User: A phenylalanine sits in a loop of this target, a four-helix bundle protein from Planctomycetota, and its oily ring stands out among so many charged residues. I have the sequences of the target and a nanobody.

Target: MGGKDFEELEVYQVGRRFRRAIYALSRSLPEAERFVLAQQMRRAALSVTNNIAEGHGIYTFKQNIAYLHRSRGGVCELRGDLNACEDEGYASEEQLQPLRAMAVRLTKLIDGYIRYLRARMNDS

Starting nanobody: QVQLQESGGGSVQAGGSLTLSCAASGYTGRIKATGWFRQAPGKENEGVAAIHTADGDTTYADSVKGRFTISRDNAKDTVYLRMNSLKPEDTAIYYCASLIFNRRTLSSRYYWGQGTQVTVSS

The predicted pose of the binder on its target:
Amino acid sequence: MGGKDFEELEVYQVGRRFRRAIYALSRSLPEAERFVLAQQMRRAALSVTNNIAEGHGIYTFKQNIAYLHRSRGGVCELRGDLNACEDEGYASEEQLQPLRAMAVRLTKLIDGYIRYLRARMNDS
Amino acid sequence: QVQLQESGGGSVQAGGSLTLSCAASGYTGRIKATGWFRQAPGKENEGVAAIHTADGDTTYADSVKGRFTISRDNAKDTVYLRMNSLKPEDTAIYYCASLIFNRRTLSSRYYWGQGTQVTVSS
């Protein structure tokens, strides 16, 4: 019955909700954006959750933390994409605020999980 | 100070080939993706192809699939569009554009080249 424990992590569950919200926003962008901004948003969102899942499957704390840093970087890049959406007038503040709040929460969860893993690594 | 320099445009007969280049310089941050766009007289700007830096994945417009290939030379910060089996309908000004993320400002912005003409004669 292995293979589902990363799905129980709060960081993964919040990341999954964030990815769904980013995908929804990306579909509302102008057609020309499907080649660059919209596709980049979807790729980064998928990468966030995939890195959490892949890191969780690694046997070493050090490697898991490296994957979580990649996820954190992806969240940061998505915040930049939300700013691009605002600058181009593709989304209102009302649409963007929930996504920005999710990005902040997800960053805090990733950082907390990294701290937990580092404490476990040092206690070993 | 960001510059995207296109080159390789010109005139060819139908069935011919051209390769466009887009060289990036003067940027701070990370190029997330680079795409080629085109605008024919009297038509809207349309996406042609894009390549994404992190995984090298590509996207093509249906009208160019199987004929055009986008690629990136990481060492030179240059993106290429190889255009084979050109048709008169491919005649347009071709622009490259890069989406560049700046970690300091937490902002992604598009930067555009000046365009290069491609003309395909019957």

How should I read the trials?

Advisor: All structures and binding effects here come from computation, not measurement. Each trial makes one or more swaps in the incumbent, the best binder so far. Numbering is sequential along each chain, not by an antibody scheme. The start has no reliable pose, so its contacts are unknown.

User: The first trial makes S108->F and Y110->H in the binder's CDR3. Is the variant predicted to bind less or more avidly?

Advisor: Less avidly. Its pose is uncertain too, so contacts offer no explanation.

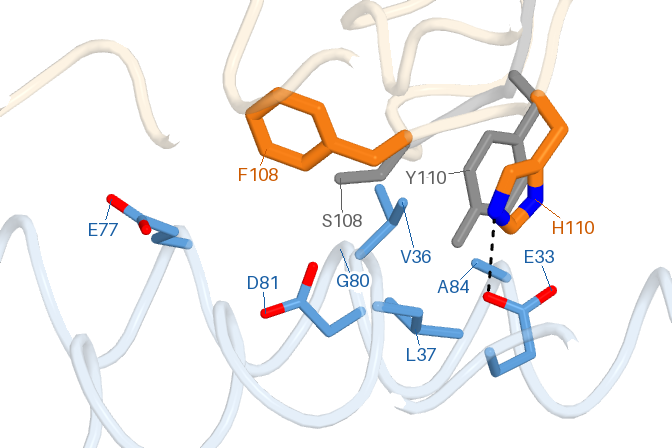
S108->F and Y110->H near target E33, V36 and D81, with old side chains gray, new ones orange and target residues blue. Here and below, any dashes link polar atoms that lie close in one sampled model; the text counts only contacts that most of the models share.

User: With K32->L in CDR1 and Y110->P in CDR3, is it a poorer binder?

Advisor: Yes, it is predicted to be poorer, still with no settled pose. Proline restricts a loop's backbone, but the two swaps cannot be judged separately.

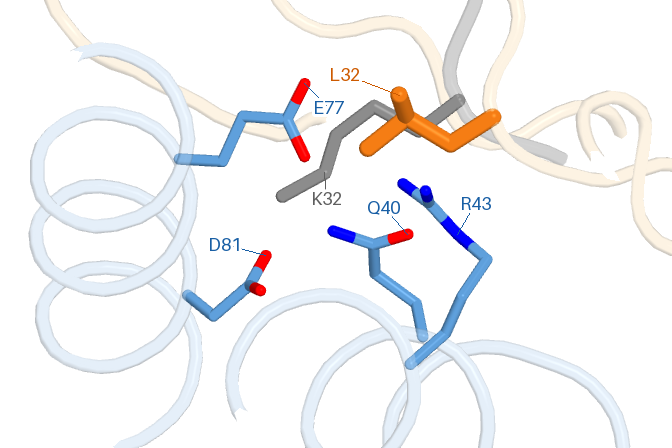
K32->L with target Q40, R43, E77 and D81.

User: If the binder carries G35->K in CDR1, T58->E in CDR2 and L106->Q in CDR3, does binding get stronger?

Advisor: No, it is expected to weaken. No trustworthy pose emerges to show why.

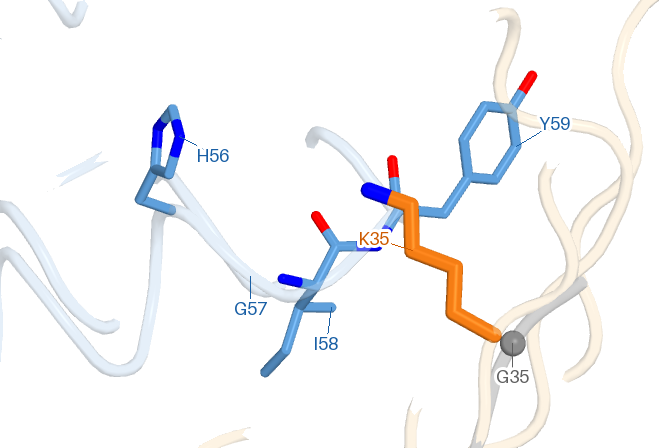
G35->K near target H56, G57, I58 and Y59, with the old binder laid onto the new pose.

User: Does T58->K alone enhance affinity?

Advisor: No, computed affinity is comparable and the pose remains unresolved. The start stays the incumbent.

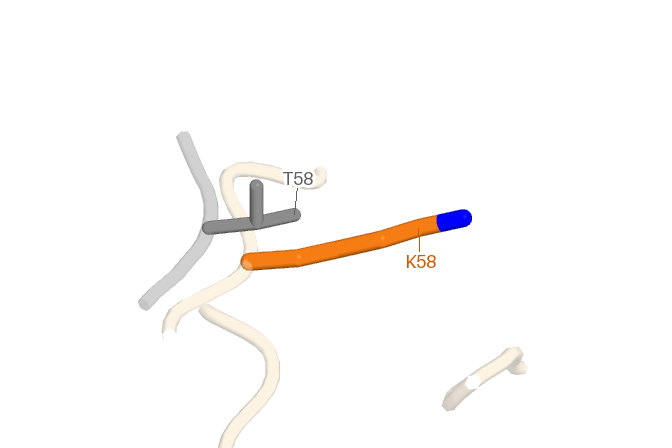
T58->K, with no target residue close enough to draw.

User: Tag T59->W, next door in CDR2, as better, worse or a tie.

Advisor: Worse, by prediction. Tryptophan adds much bulk, but without a dependable pose the cause is open.

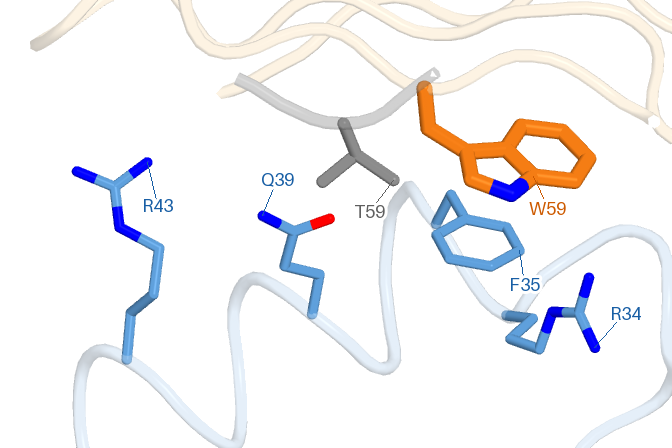
T59->W with target R34, F35, Q39 and R43.

User: Does K32->L, now paired with D57->Q in CDR2, disrupt association?

Advisor: No, predicted association is greatly promoted, and this becomes the incumbent. A credible pose appears: binder L32 packs against target Q40 and E77, and binder Q57 hydrogen-bonds to target Q39. Leucine may suit the carbon stems of those polar side chains, but neither swap is tested alone, so they share the credit.

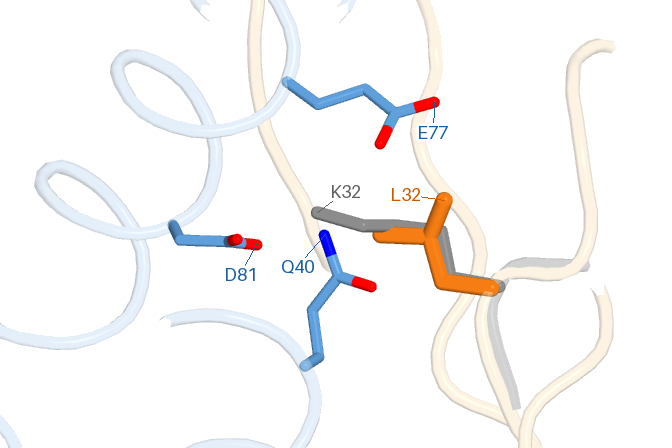
K32->L with target Q40, E77 and D81.

User: Binder A54, in CDR2, rests against target R43. Does A54->R bind less or more avidly?

Advisor: More avidly in the model, so it is carried forward. The arginine lies against target A44 and S47, hydrogen-bonds to S47 and forms a salt bridge with E77. Binder Y110 gains contact with target L37, while Q57 loses its bond to target Q39. Reach and positive charge probably explain the gain, since alanine cannot pair with that glutamate.

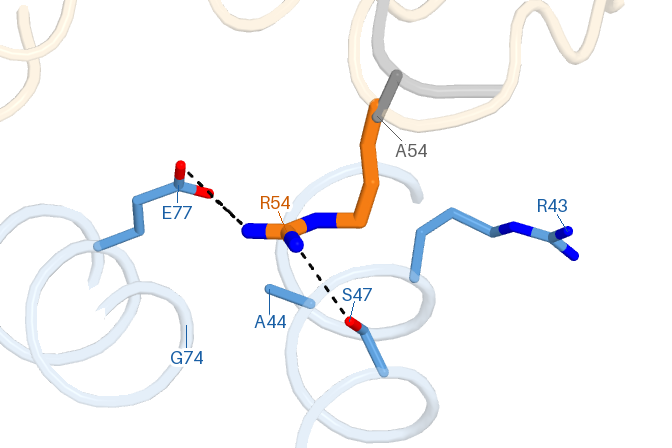
A54->R with target R43, A44, S47 and E77.

User: Binder T59 touches target F35, and L106 makes a backbone hydrogen bond to target N83. Do T59->Y and L106->Q give a poorer binder?

Advisor: Yes, a far poorer one is predicted. Y59 keeps F35 and adds packing and a hydrogen bond with target Q39. Q106 touches target C76 but lacks the N83 bond. Binder F37 gains target A32, while R54 loses packing on S47 and F101 on E77. The new contacts may come at the cost of overall fit.

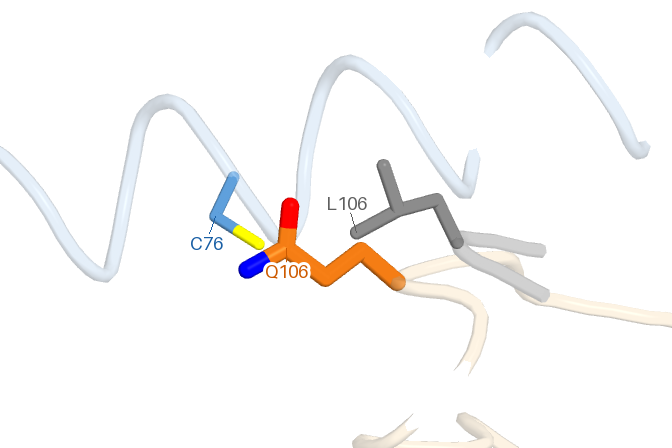
L106->Q with target C76.

User: Next come R54->S, L106->Q and Y110->T. R54 holds target A44, S47 and E77, and L106 bonds to N83. Y110 packs against target E33, V36 and L37, hydrogen-bonding to E33 and the L37 backbone. Does binding get stronger?

Advisor: No, it is expected to weaken sharply. S54 has no stable contact and T110 only grazes E33, though Q106 keeps the N83 bond. Binder H52 loses its hold on target F35 and V36, while Q57 gains a bond to R43. Shortening two well-connected side chains is a likely cause, though no swap is isolated.

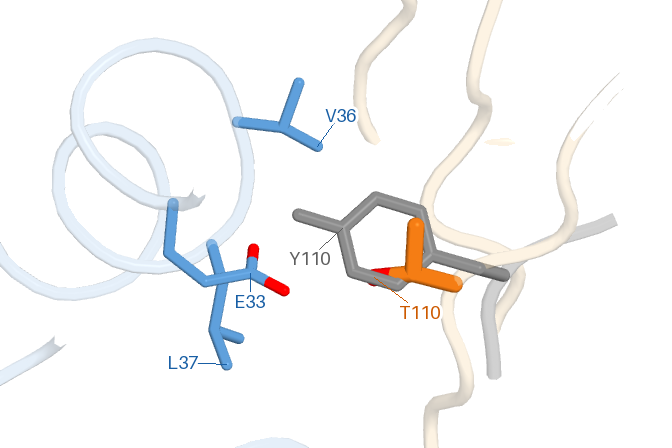
Y110->T with target E33, V36 and L37.

User: Binder R30, in CDR1, salt-bridges target E77. In CDR2, H52 bonds to the target F35 backbone and touches V36, Q39 and Q40, while T53 has no lasting contact. Do R30->K, H52->F and T53->I enhance affinity?

Advisor: Yes, computed affinity is enhanced, and all three enter the incumbent. K30 keeps the salt bridge, and I53 makes no steady contact. F52 gives up the hydrogen bond but extends its packing to target R43. Binder T59 gains target Q39, and Y110 loses packing on L37. Broader nonpolar contact at 52 is a plausible reason, but the gain belongs to the set.

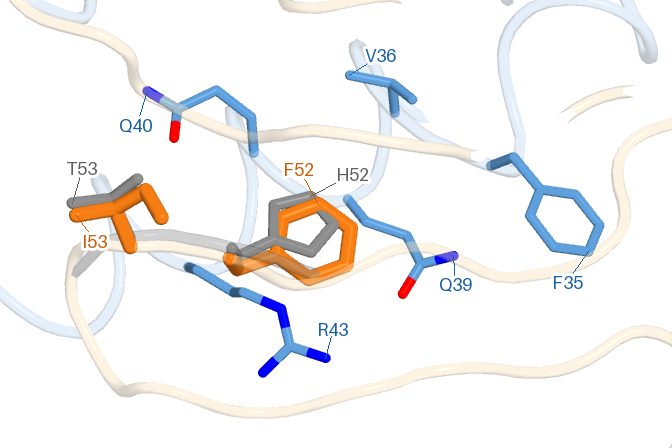
H52->F and T53->I with target F35, V36, Q39, Q40 and R43.

User: Binder A50, in CDR2, sits against target F35, while R109, in CDR3, has no regular partner. How do you tag A50->V with R109->N?

Advisor: Far worse, by prediction, and the pose becomes unreliable. Valine may crowd F35, though R109->N could also matter.

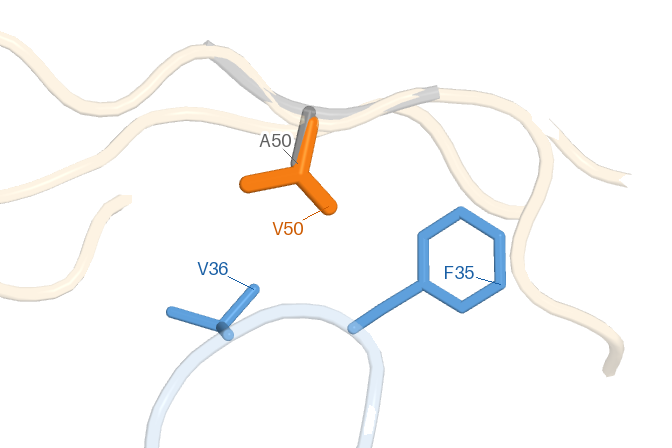
A50->V near target F35 and V36, with the variant laid onto the earlier design's pose.

User: Binder T59 touches target F35 and Q39, and F101, in CDR3, covers target C76, E77 and G80. Do T59->F and F101->Q disrupt association?

Advisor: Yes, severely in the model. F59 keeps the same partners, but Q101 only brushes its own. Binder Y110 regains target L37, yet L106 loses its bond to N83 and S108 its bond to D81. CDR3 seems to loosen, and either swap could be responsible.

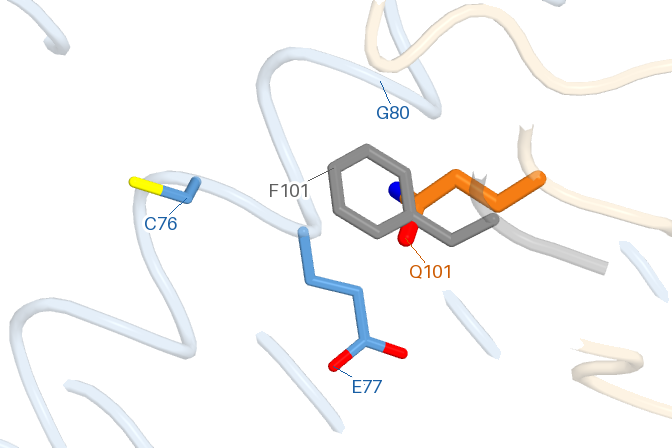
F101->Q with target C76, E77 and G80.

User: Back at A50, against target F35, does A50->I alone bind less or more avidly?

Advisor: Far less avidly, as modelled. I50 touches target F35 and V36, but binder F52 loses V36 and T59 loses Q39. A branched side chain probably pushes its neighbours off the target, which also fits the valine result.

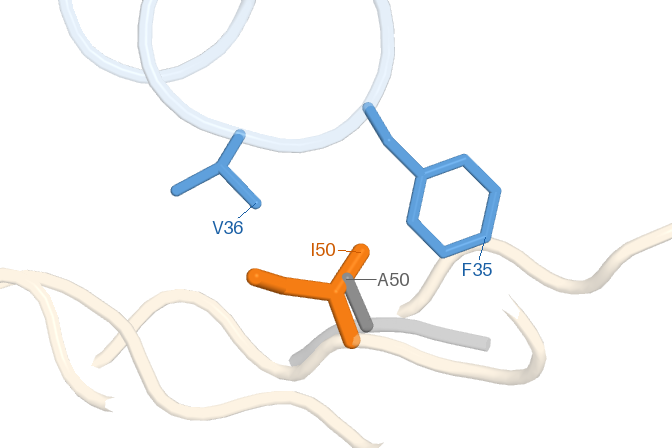
A50->I with target F35 and V36.

User: Is T59->Y alone, replacing the threonine against target F35 and Q39, a poorer binder?

Advisor: Yes, it is predicted to be poorer. Y59 has the same partners and Y110 regains target L37, so the contacts do not explain the drop. Every variant with an aromatic at 59 ranks lower, which suggests limited room.

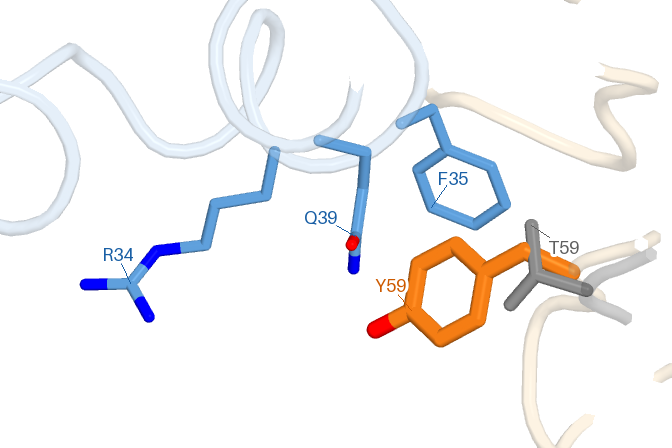
T59->Y with target R34, F35 and Q39.

User: Binder Y110 packs against target E33 and V36 and bonds to E33 and the L37 backbone. With Y110->I, does binding get stronger?

Advisor: No, it is expected to weaken. I110 merely skims E33 and L37, and binder L99 loses target V36. Tyrosine probably suits this spot by combining a broad ring with a hydroxyl, as no replacement tried does.

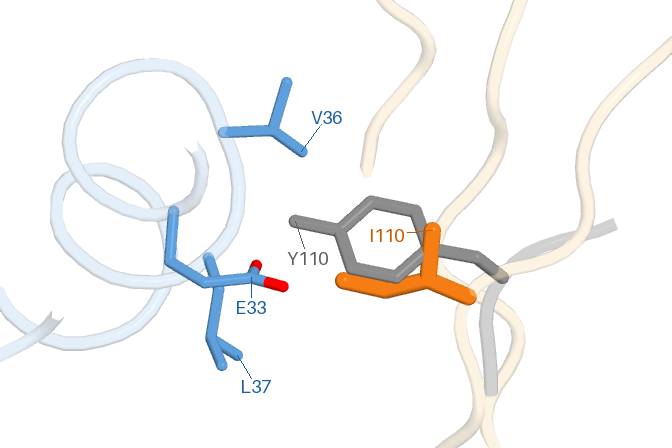
Y110->I with target E33, V36 and L37.

User: Does F101->L, replacing the ring against target C76, E77 and G80, enhance affinity?

Advisor: Yes, predicted affinity is enhanced, making this the incumbent. L101 touches those residues only lightly, while binder R54 gains packing on target E77. A smaller side chain may let R54 settle, but size alone seems insufficient, given the glutamine variant.

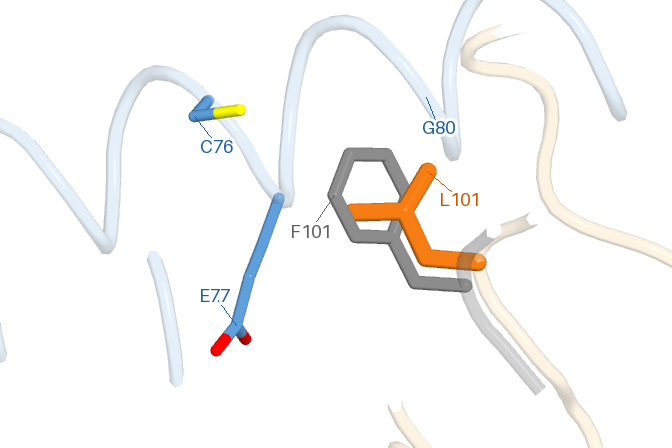
F101->L with target C76, E77 and G80.

User: Which design is best overall?

Advisor: This one, carrying R30->K, K32->L, H52->F, T53->I, A54->R, D57->Q and F101->L. It has a confident modelled interface and is predicted to bind far better than the start.

Final design: QVQLQESGGGSVQAGGSLTLSCAASGYTGKILATGWFRQAPGKENEGVAAIFIRDGQTTYADSVKGRFTISRDNAKDTVYLRMNSLKPEDTAIYYCASLILNRRTLSSRYYWGQGTQVTVSS

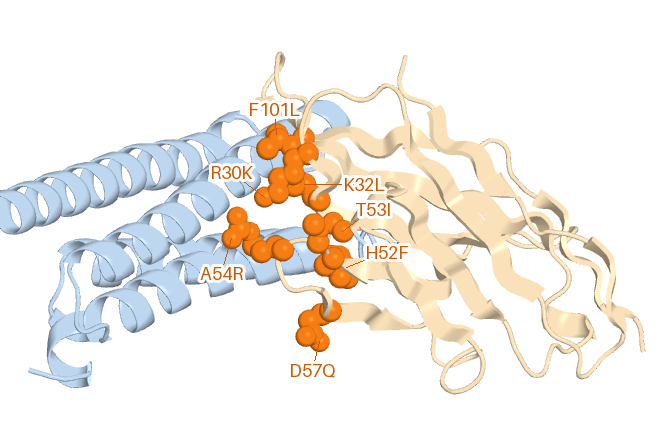
The final complex, with the target pale blue, the binder pale orange and side chains that differ from the start as orange spheres.

User: What does this target want from a binder?

Advisor: The predictions favor nonpolar cover for the target's F35 and V36 loop, from binder F37, F52 and L99, with small residues at 50, 59 and 61 against F35. They favor tyrosine at 110 for target E33 and the L37 backbone.

On the helices, they favor complementary charges: binder K30 and R54 for target E77, and D55 for target R43. Leucine suits binder positions 32 and 101, beside E77. In CDR3, L106, S107 and S108 hydrogen-bond to target G80, D81, N83 and D87. Only the choices at 50, 54, 59, 101 and 110 are backed by single swaps at a modelled interface.

The predictions argue against branching at 50, aromatics at 59, shortening R54 and replacing Y110.